Recognition of the Pseudovibrio repressor DicA by a helical minibinder

A phenylalanine projected from a loop between two helices at one end of the binding site on DicA, a transcriptional repressor from an unclassified Pseudovibrio. From there the site ran along a helix bearing both greasy and charged side chains. All structures and outcomes here were computed rather than measured, with the effect of each change inferred from a modelled complex.

The target sequence was: MEIHNRLLVVRKNLDKRQLEFAEELGVSGTAYKTYEKGSQVVPTSILLQLAERYSISPNWLLLGIGGMRNEPPTHLVVSAIQAARAVIDEFDFKPDPDQEVQLICKMFEQRFTENDRIDSGHTDLKRTG

The starting binder, of 92 residues, was: PSLRERAEAARREFERIAYEISPELGRLVRRVRGIPDAIRNPERVEEELVDLLRRFRPEISANQNLGFELIYAHIDFIRALMRADREERAAQ

The two are predicted to dock like this:
Amino acid sequence: MEIHNRLLVVRKNLDKRQLEFAEELGVSGTAYKTYEKGSQVVPTSILLQLAERYSISPNWLLLGIGGMRNEPPTHLVVSAIQAARAVIDEFDFKPDPDQEVQLICKMFEQRFTENDRIDSGHTDLKRTG
Amino acid sequence: PSLRERAEAARREFERIAYEISPELGRLVRRVRGIPDAIRNPERVEEELVDLLRRFRPEISANQNLGFELIYAHIDFIRALMRADREERAAQ
């Protein structure tokens, strides 16, 4: 998926019309449409505004790596802890504290990498689960 | 080493630990080629790991430290595959 397609994803996620979004970003509607179409390169000033105003990850926007937003991934931490506890309980494991921490960390690493993969696998906005 | 070489090293480590748990598990891990499809569906990845643990529950219960090592090696292998796959797709 290209940068201009991810820009479209951002606007749709924010539920904004093109002219409304252009006005907020301080560019003309015509200019914004060229950025979203990919006929002109997205200016760095827009990338910075998206990061500052909406917490849009430049890593995601430019490279498609990671999640769309620059938020601490606390939901992945919670998920990793829950999964570790479920495995420990199901298999009656008796980990020492270091083993338990390592299991949680490994499950978090998996989830973080999987989140990255999900974003890189999409080329448009339509998804079928 | 390249991301593909790292993924192969991680695969060999996962297989080695699987054989240490039991020859049957080692042979199963060696033959499984479905993992590449699973890296496109995160829930399938974790389910497949848990299914392996369930299938070999007696062996895992007999040596829980190897059980943890198997989990770590599986996760390390899948992550290495995801990174190598991402690099290859970016090069296309």
């Amino acid at each position: 998926m290209e940068i201009h397609n991810r820009l479209l994803v951002v606007r749709k996620n924010l539920d904004k019309r093109q002219l409304e979004f252009a006005e907020e970003l301080g560019v003309s509607g015509t200019a914004y449409k060229t950025y979203e179409k990919g006929s002109q390169v997205v200016p760095t000033s827009i990338l910075l505004q998206l990061a500052e105003r909406y917490s849009i990850s430049p890593n995601w926007l430019l490279l498609g790596i990671g999640g769309m937003r620059n938020e601490p991934p606390t939901h992945l931490v919670v998920s990793a802890i829950q999964a570790a506890r479920a495995v420990i309980d199901e298999f009656d494991f008796k980990p020492d504290p270091d083993q338990e921490v390592q299991l949680i960390c490994k499950m978090f690493e998996q989830r973080f990498t999987e989140n990255d993969r999900i974003d890189s696998g999409h080329t448009d906005l339509k998804r079928t689960g | 080493p390249s991301l593909r070489e790292r993924a192969e090293a991680a695969r060999r480590e996962f297989e080695r630990i699987a054989y240490e748990i039991s020859p049957e598990l080692g042979r199963l891990v060696r033959r499984v080629r479905g993992i590449p499809d699973a890296i496109r569906n995160p829930e399938r990845v974790e389910e497949e790991l848990v299914d392996l643990l369930r299938r070999f529950r007696p062996e895992i219960s007999a040596n829980q430290n190897l059980g943890f090592e198997l989990i770590y090696a599986h996760i390390d292998f899948i992550r290495a595959l995801m990174r190598a796959d991402r690099e290859e797709r970016a090069a296309q």

The binder's fourth helix lay against the target's E90 and F91, while its fifth ran from the loop phenylalanine, F93, past K106 to D116. Each round altered the working design, meaning the best binder so far.

Round 1 made R57→A/Q64→L. The binder's R57 had formed a salt bridge with the target's E90, and Q64 had hydrogen-bonded to the backbone of target loop residues D92 and K94. The predicted outcome was a large loss of affinity. No reliable complex emerged, plausibly because neither new side chain could make those polar contacts.

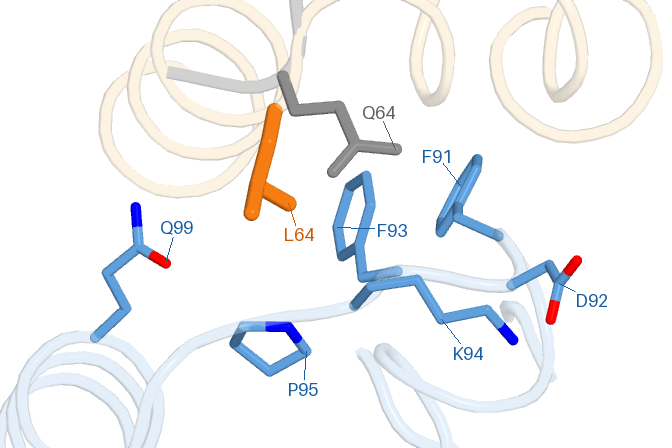
Q64→L beside target D92, F93 and K94, with the old side chain gray, the new one orange and target residues blue. Only one of the repeated predictions is pictured each time, with dashes for its possible hydrogen bonds; the description keeps to bonds found in a majority of the models.

Round 2 tried F68→A/M82→F. The binder's F68 had rested on the target's F93, P95 and Q99, and M82 on T113 and E114. In silico, the pair looked like a severe downgrade. The binder could not be placed with confidence. Alanine probably left the loop uncovered, although the rigid ring at 82 may also have interfered.

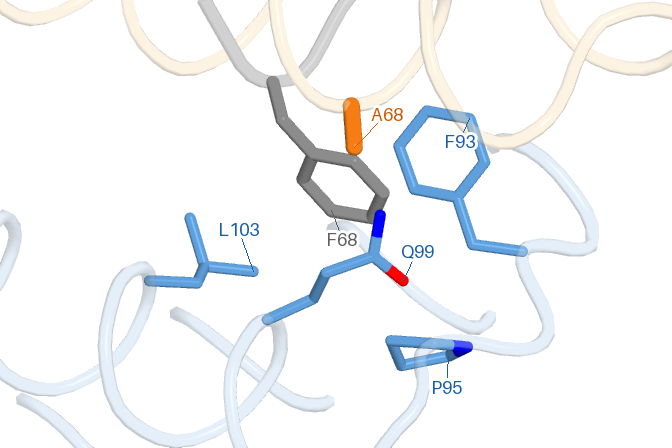
F68→A near target F93, P95 and Q99.

Round 3 introduced P42→K/N65→Y, where the binder's proline had touched target E114 and its asparagine had hydrogen-bonded to target Q99. With both included, the binder was expected to fall far short of the working design. Its placement was uncertain, so the cause stayed unresolved.

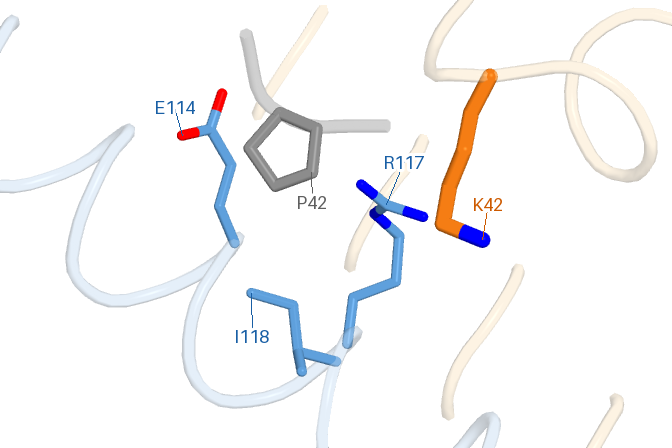
P42→K, laid onto the earlier pose, near target E114 and R117.

Round 4 returned to the binder's contacts with target E114 and the loop backbone, through P42→L/Q64→N. The prediction classed this variant as roughly affinity-neutral, and it was not kept. In a shifted pose, L42 made no steady contact, while N64 retained the bond to target K94. A shorter amide could apparently do part of the glutamine's job.

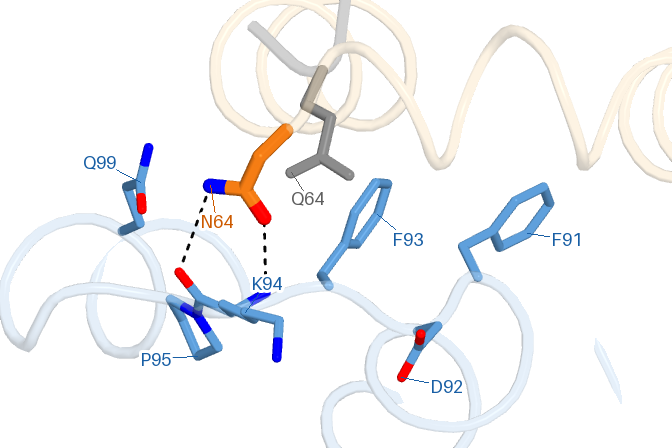
Q64→N beside target D92, F93 and K94.

Round 5 made R40→N/F68→D. The binder's R40 had only grazed target R117, whereas F68 had covered F93 and P95. Modelled against the target, the variant showed a large loss in affinity. No dependable pose was found. A carboxylate pressed against nonpolar rings was the likelier cause, since burying a charge strips away its water.

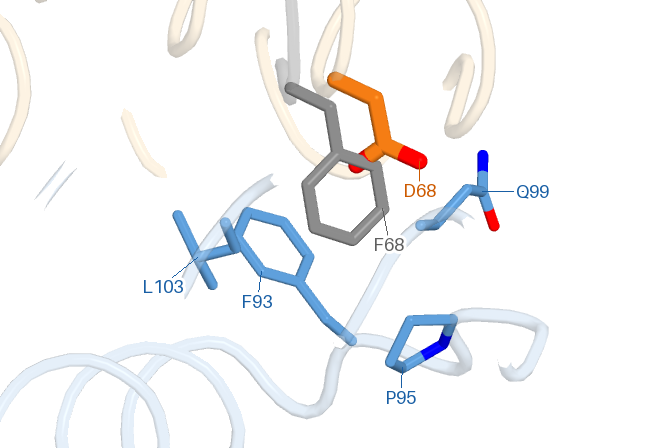
F68→D, laid onto the earlier pose, near target F93 and P95.

Round 6 made the single change R86→I, near the end of the binder's fifth helix. The arginine had formed a salt bridge and a backbone hydrogen bond with target D116. The predicted outcome was a gain of affinity, and the variant became the working design. I86 lay against target D116 and R117, and the pose shifted so that binder E43 formed a salt bridge with R117. A compact, uncharged side chain may have suited the arginine's hydrocarbon stem better than a second positive charge did.

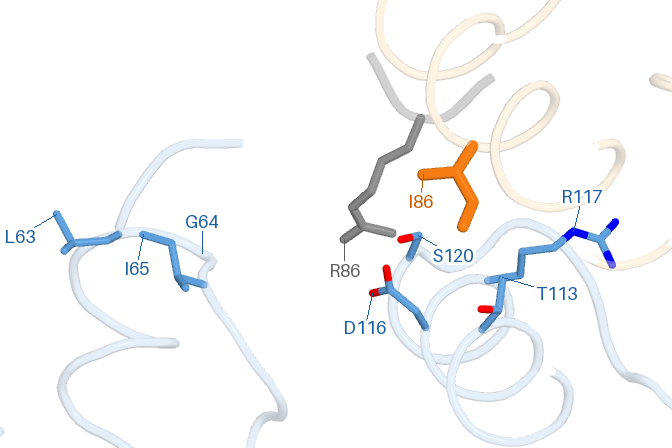
R86→I near target D116, R117 and S120.

Round 7 tested M82→Q, at a binder methionine that now touched target Q110, T113, E114 and R117. The computation suggested little difference, and the change was set aside. Q82 hydrogen-bonded to Q110 and E114, but binder E46 lost its own bond to Q110, so gains and losses may have cancelled.

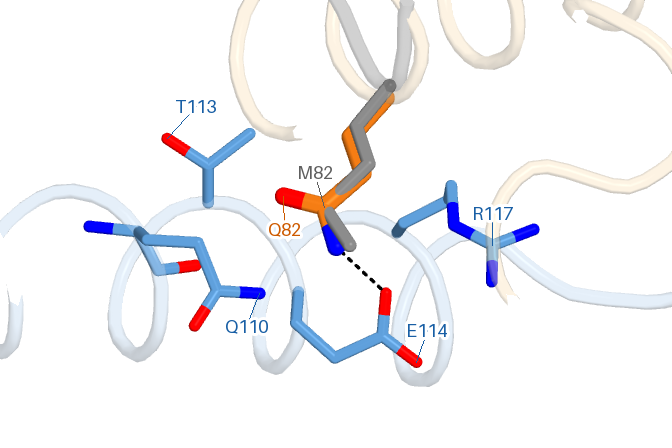
M82→Q among target Q110, T113, E114 and R117.

Round 8 made Y72→R/D76→Y in the middle of the fifth helix. The binder's Y72 had lain across target Q102, L103 and K106 and bonded to the backbone of Q99, while D76 had paired with K106. Carrying both changes, the binder was expected to underperform the working design. Both new side chains scarcely reached the target. The loss of the ring and acid around K106 probably mattered, though their shares could not be separated.

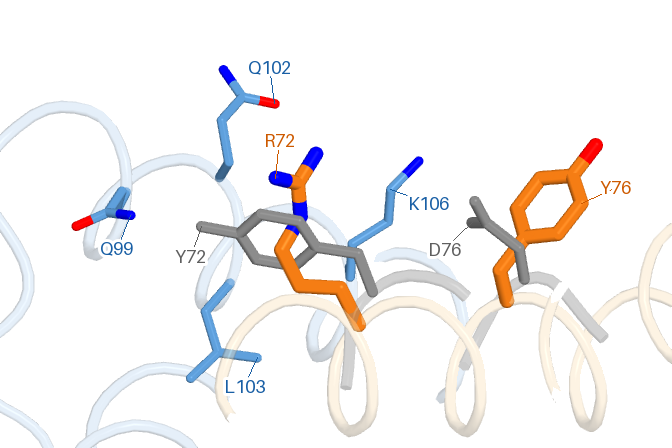
Y72→R/D76→Y near target Q102, L103 and K106.

Round 9 combined M82→Q/I86→M, at binder positions that had together covered the target from Q110 to R117. The variant was classed as affinity-reducing in the prediction. M86 still touched D116 and R117, while Q82 bonded only to E114. Because M82→Q alone had been neutral, suspicion fell on M86, whose flexible chain perhaps seated this end less firmly than branched isoleucine.

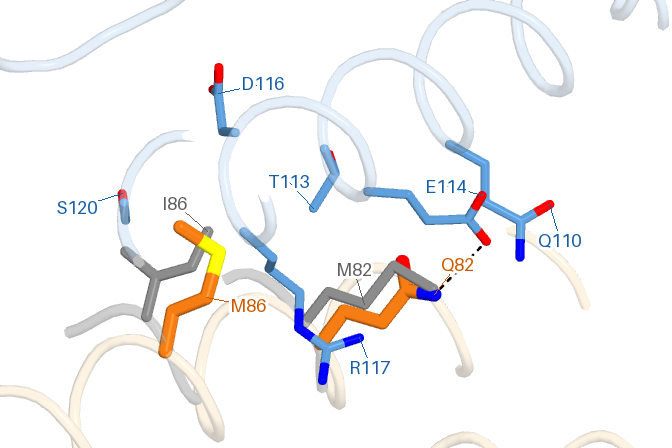
M82→Q/I86→M near target E114, D116 and R117.

Round 10 made F68→V/I71→G. The binder's F68 had touched target F93, P95, Q99 and L103, and I71 had touched V87 and F91. Against the target, the computed affinity fell sharply. V68 reached only F93 and Q99, and G71 made no lasting contact. The pair likely hollowed out the hydrophobic cluster, and glycine may also have loosened the helix.

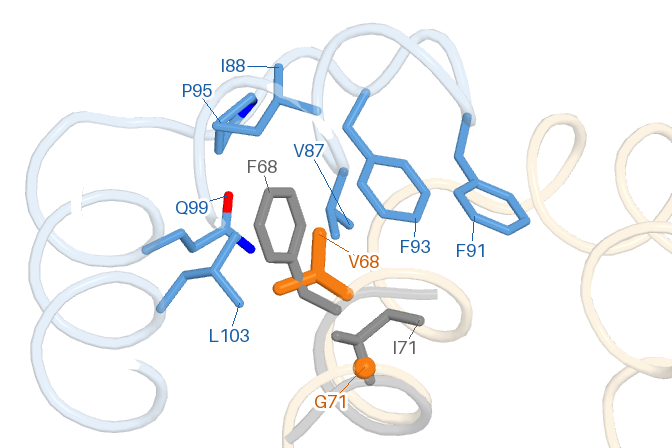
F68→V/I71→G near target V87, F91, F93 and P95.

Round 11 introduced G67→I, where the binder's glycine had just brushed target F93. A large loss of affinity was predicted. I67 did pack against F93, but at the far end binder P42 and E43 lost hold of target R117. The glycine may have been leaving room that the whole binder needed to sit properly.

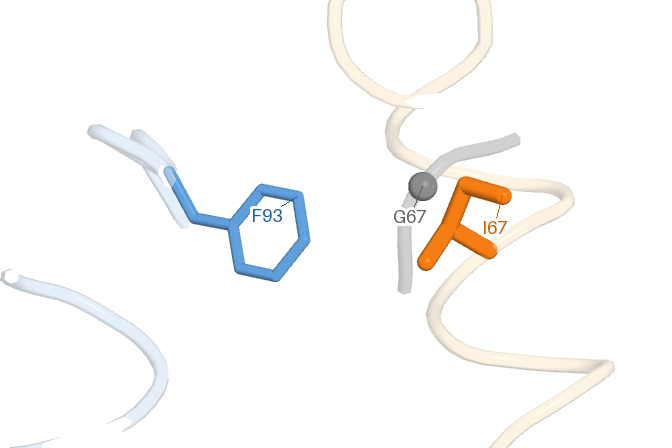
G67→I beside target F93.

Round 12 made E46→D/L53→I in the fourth helix. The binder's E46 had bonded to target Q110 and paired with R127, while L53 had skimmed F91. In silico, this looked like a major downgrade. D46 paired with target R111 instead, I53 packed on F91, and the shifted binder lost its E43 salt bridge to R117. Chemically modest changes had apparently been enough to reseat the helix.

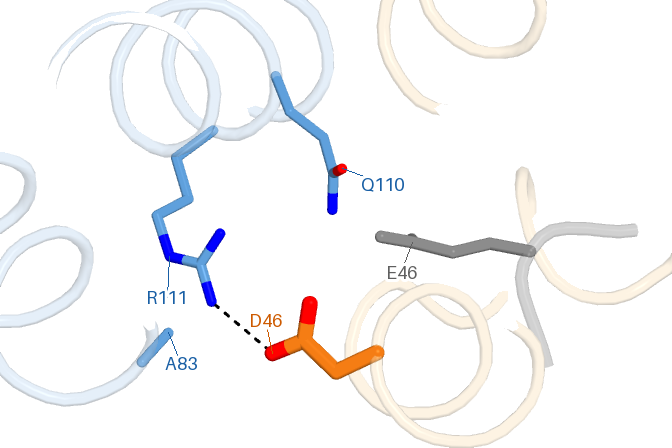
E46→D near target Q110 and R111, with the old binder laid onto the new pose.

Round 13 tried F68→I/M82→Q. The binder's phenylalanine had spanned target F93, P95, Q99 and L103, and its methionine had lain between Q110 and R117. With this pair included, the binder was expected to outbind the working design, which it replaced. I68 kept F93 and P95, binder I71 gained contact with F93, and Q82 again bonded to Q110 and E114. Since Q82 alone had been neutral, I68 probably contributed, alone or in concert with it. Isoleucine may have fitted the loop more neatly than the ring while still reaching P95, which valine had missed.

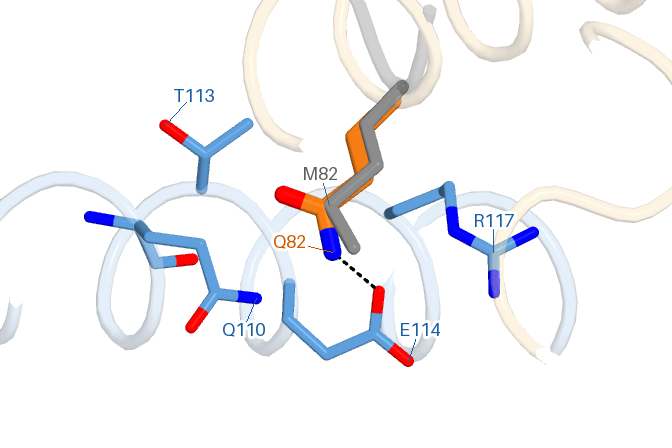
M82→Q among target Q110, T113, E114 and R117.

Round 14 made I60→M, at a binder residue resting on target F91 and F93. The prediction classed it as affinity-reducing. M60 touched the same rings, although distant binder Q82 lost target Q110. The local contacts did not explain the loss.

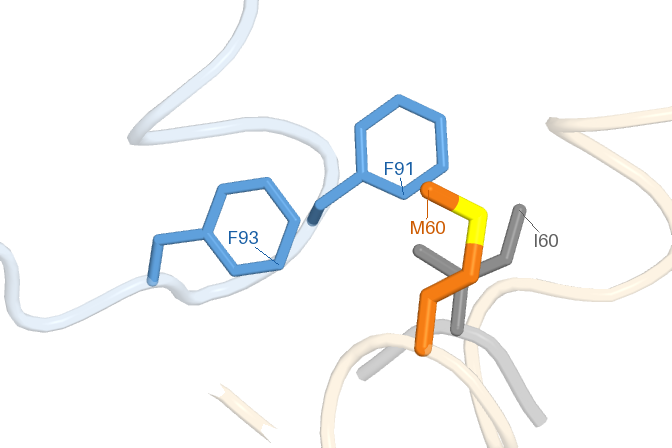
I60→M beside target F91 and F93.

Round 15 made R54→Y/Y72→P. The binder's R54 had paired with target E90, and Y72 had covered Q102, L103 and K106. Modelled with the target, the variant lost a great deal of affinity. The pose moved, Y54 touched E90 and L125 without a salt bridge, and P72 hardly met K106. Proline, lacking a backbone NH, may well have distorted the fifth helix, though it was not tested alone.

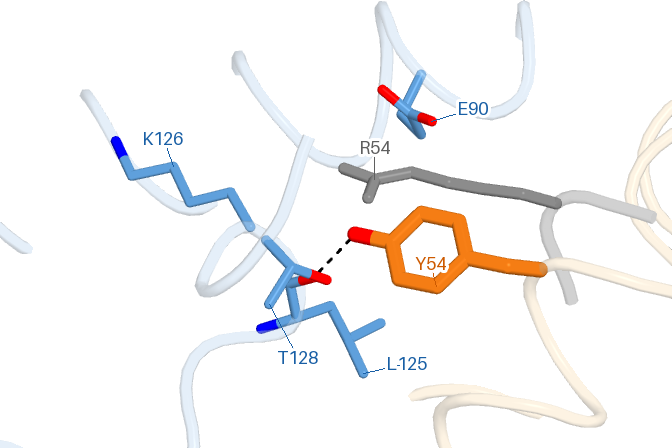
R54→Y near target E90 and L125.

Round 16 restored two starting residues with Q82→M/I86→R. The binder's Q82 had bonded to target Q110 and E114, and I86 had rested on D116 and R117. The predicted outcome was a loss of affinity. R86 regained its salt bridge to D116, but both restored residues lost R117, as did binder E43. This agreed with round 6 in suggesting that engaging R117 was worth more than pairing with D116.

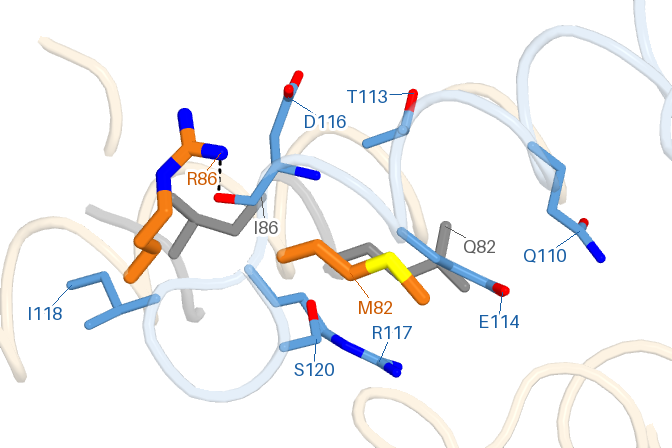
Q82→M/I86→R near target E114, D116 and R117.

Round 17 tried G67→F/Q82→E, where the binder's glycine had lain just beside target F93 and its glutamine had bonded to Q110 and E114. Checked computationally, it looked like a steep downgrade. No trustworthy pose resulted. Bulk at 67 had already fared poorly, and E82 may additionally have been repelled by E114.

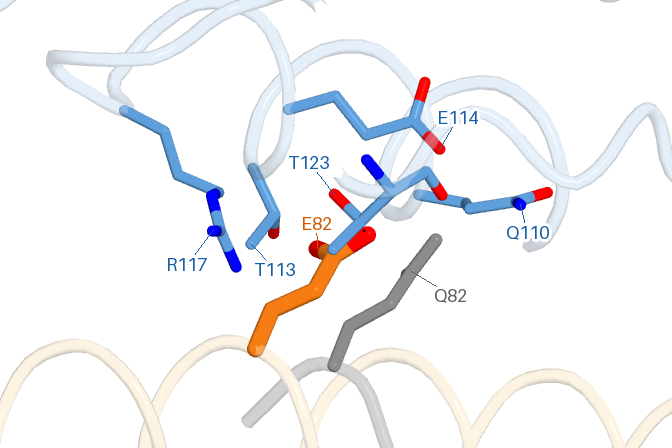
Q82→E near target Q110, E114 and R117.

Round 18 made R57→K, at a binder arginine that had paired with target E90 and leaned on F91. With lysine there, the binder was expected to track the working design closely, and the change was not kept. K57 preserved both contacts, suggesting that either long, positive side chain would serve.

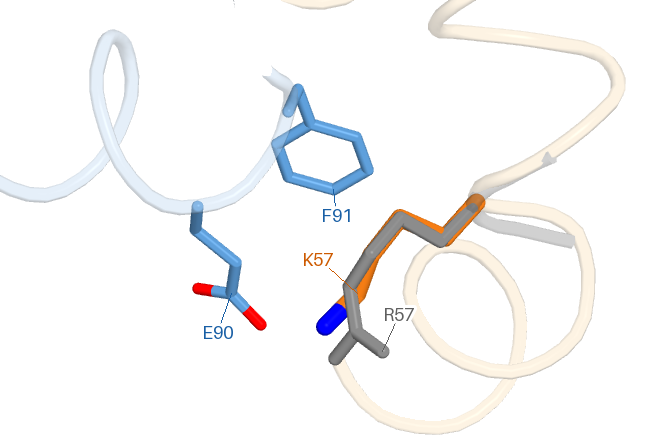
R57→K beside target E90 and F91.

The best design overall came from round 13. It carried F68→I/M82→Q/R86→I and was predicted to bind better than the start, with a confidently modelled interface.

Its sequence was: PSLRERAEAARREFERIAYEISPELGRLVRRVRGIPDAIRNPERVEEELVDLLRRFRPEISANQNLGIELIYAHIDFIRALQRADIEERAAQ

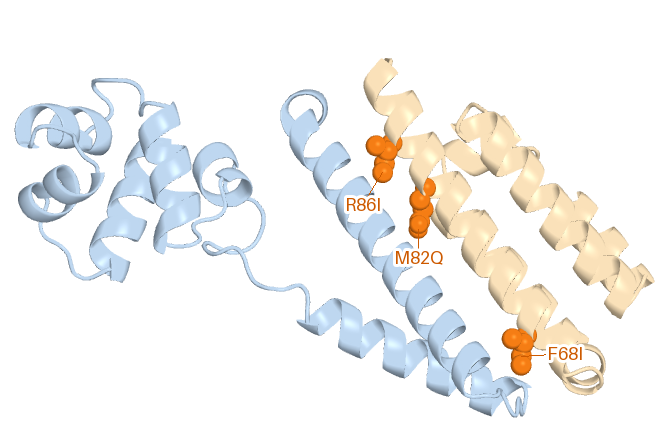
The final complex, with the target pale blue, the binder pale orange and side chains differing from the start shown as orange spheres.

Around the target's F91, F93 and P95, the predictions favored close hydrophobic packing from isoleucines at binder positions 60, 68 and 71, with glycine leaving room at 67. The best design edged this cluster with an amide at 64 for the loop backbone and positive residues at 54 and 57 for target E90. In the middle, it kept binder Y72, I75 and D76 around target K106, although I75 was never varied. At the far end, the predictions favored isoleucine at 86, in a pose that brought binder E43 and D85 to target R117, and accepted methionine or glutamine at 82. They disfavored bulk at 67 and methionine at 60 or, probably, 86. On the weaker evidence of paired changes, they also argued against small or charged residues at 68, glycine at 71, arginine or proline at 72, and an acid facing target E114.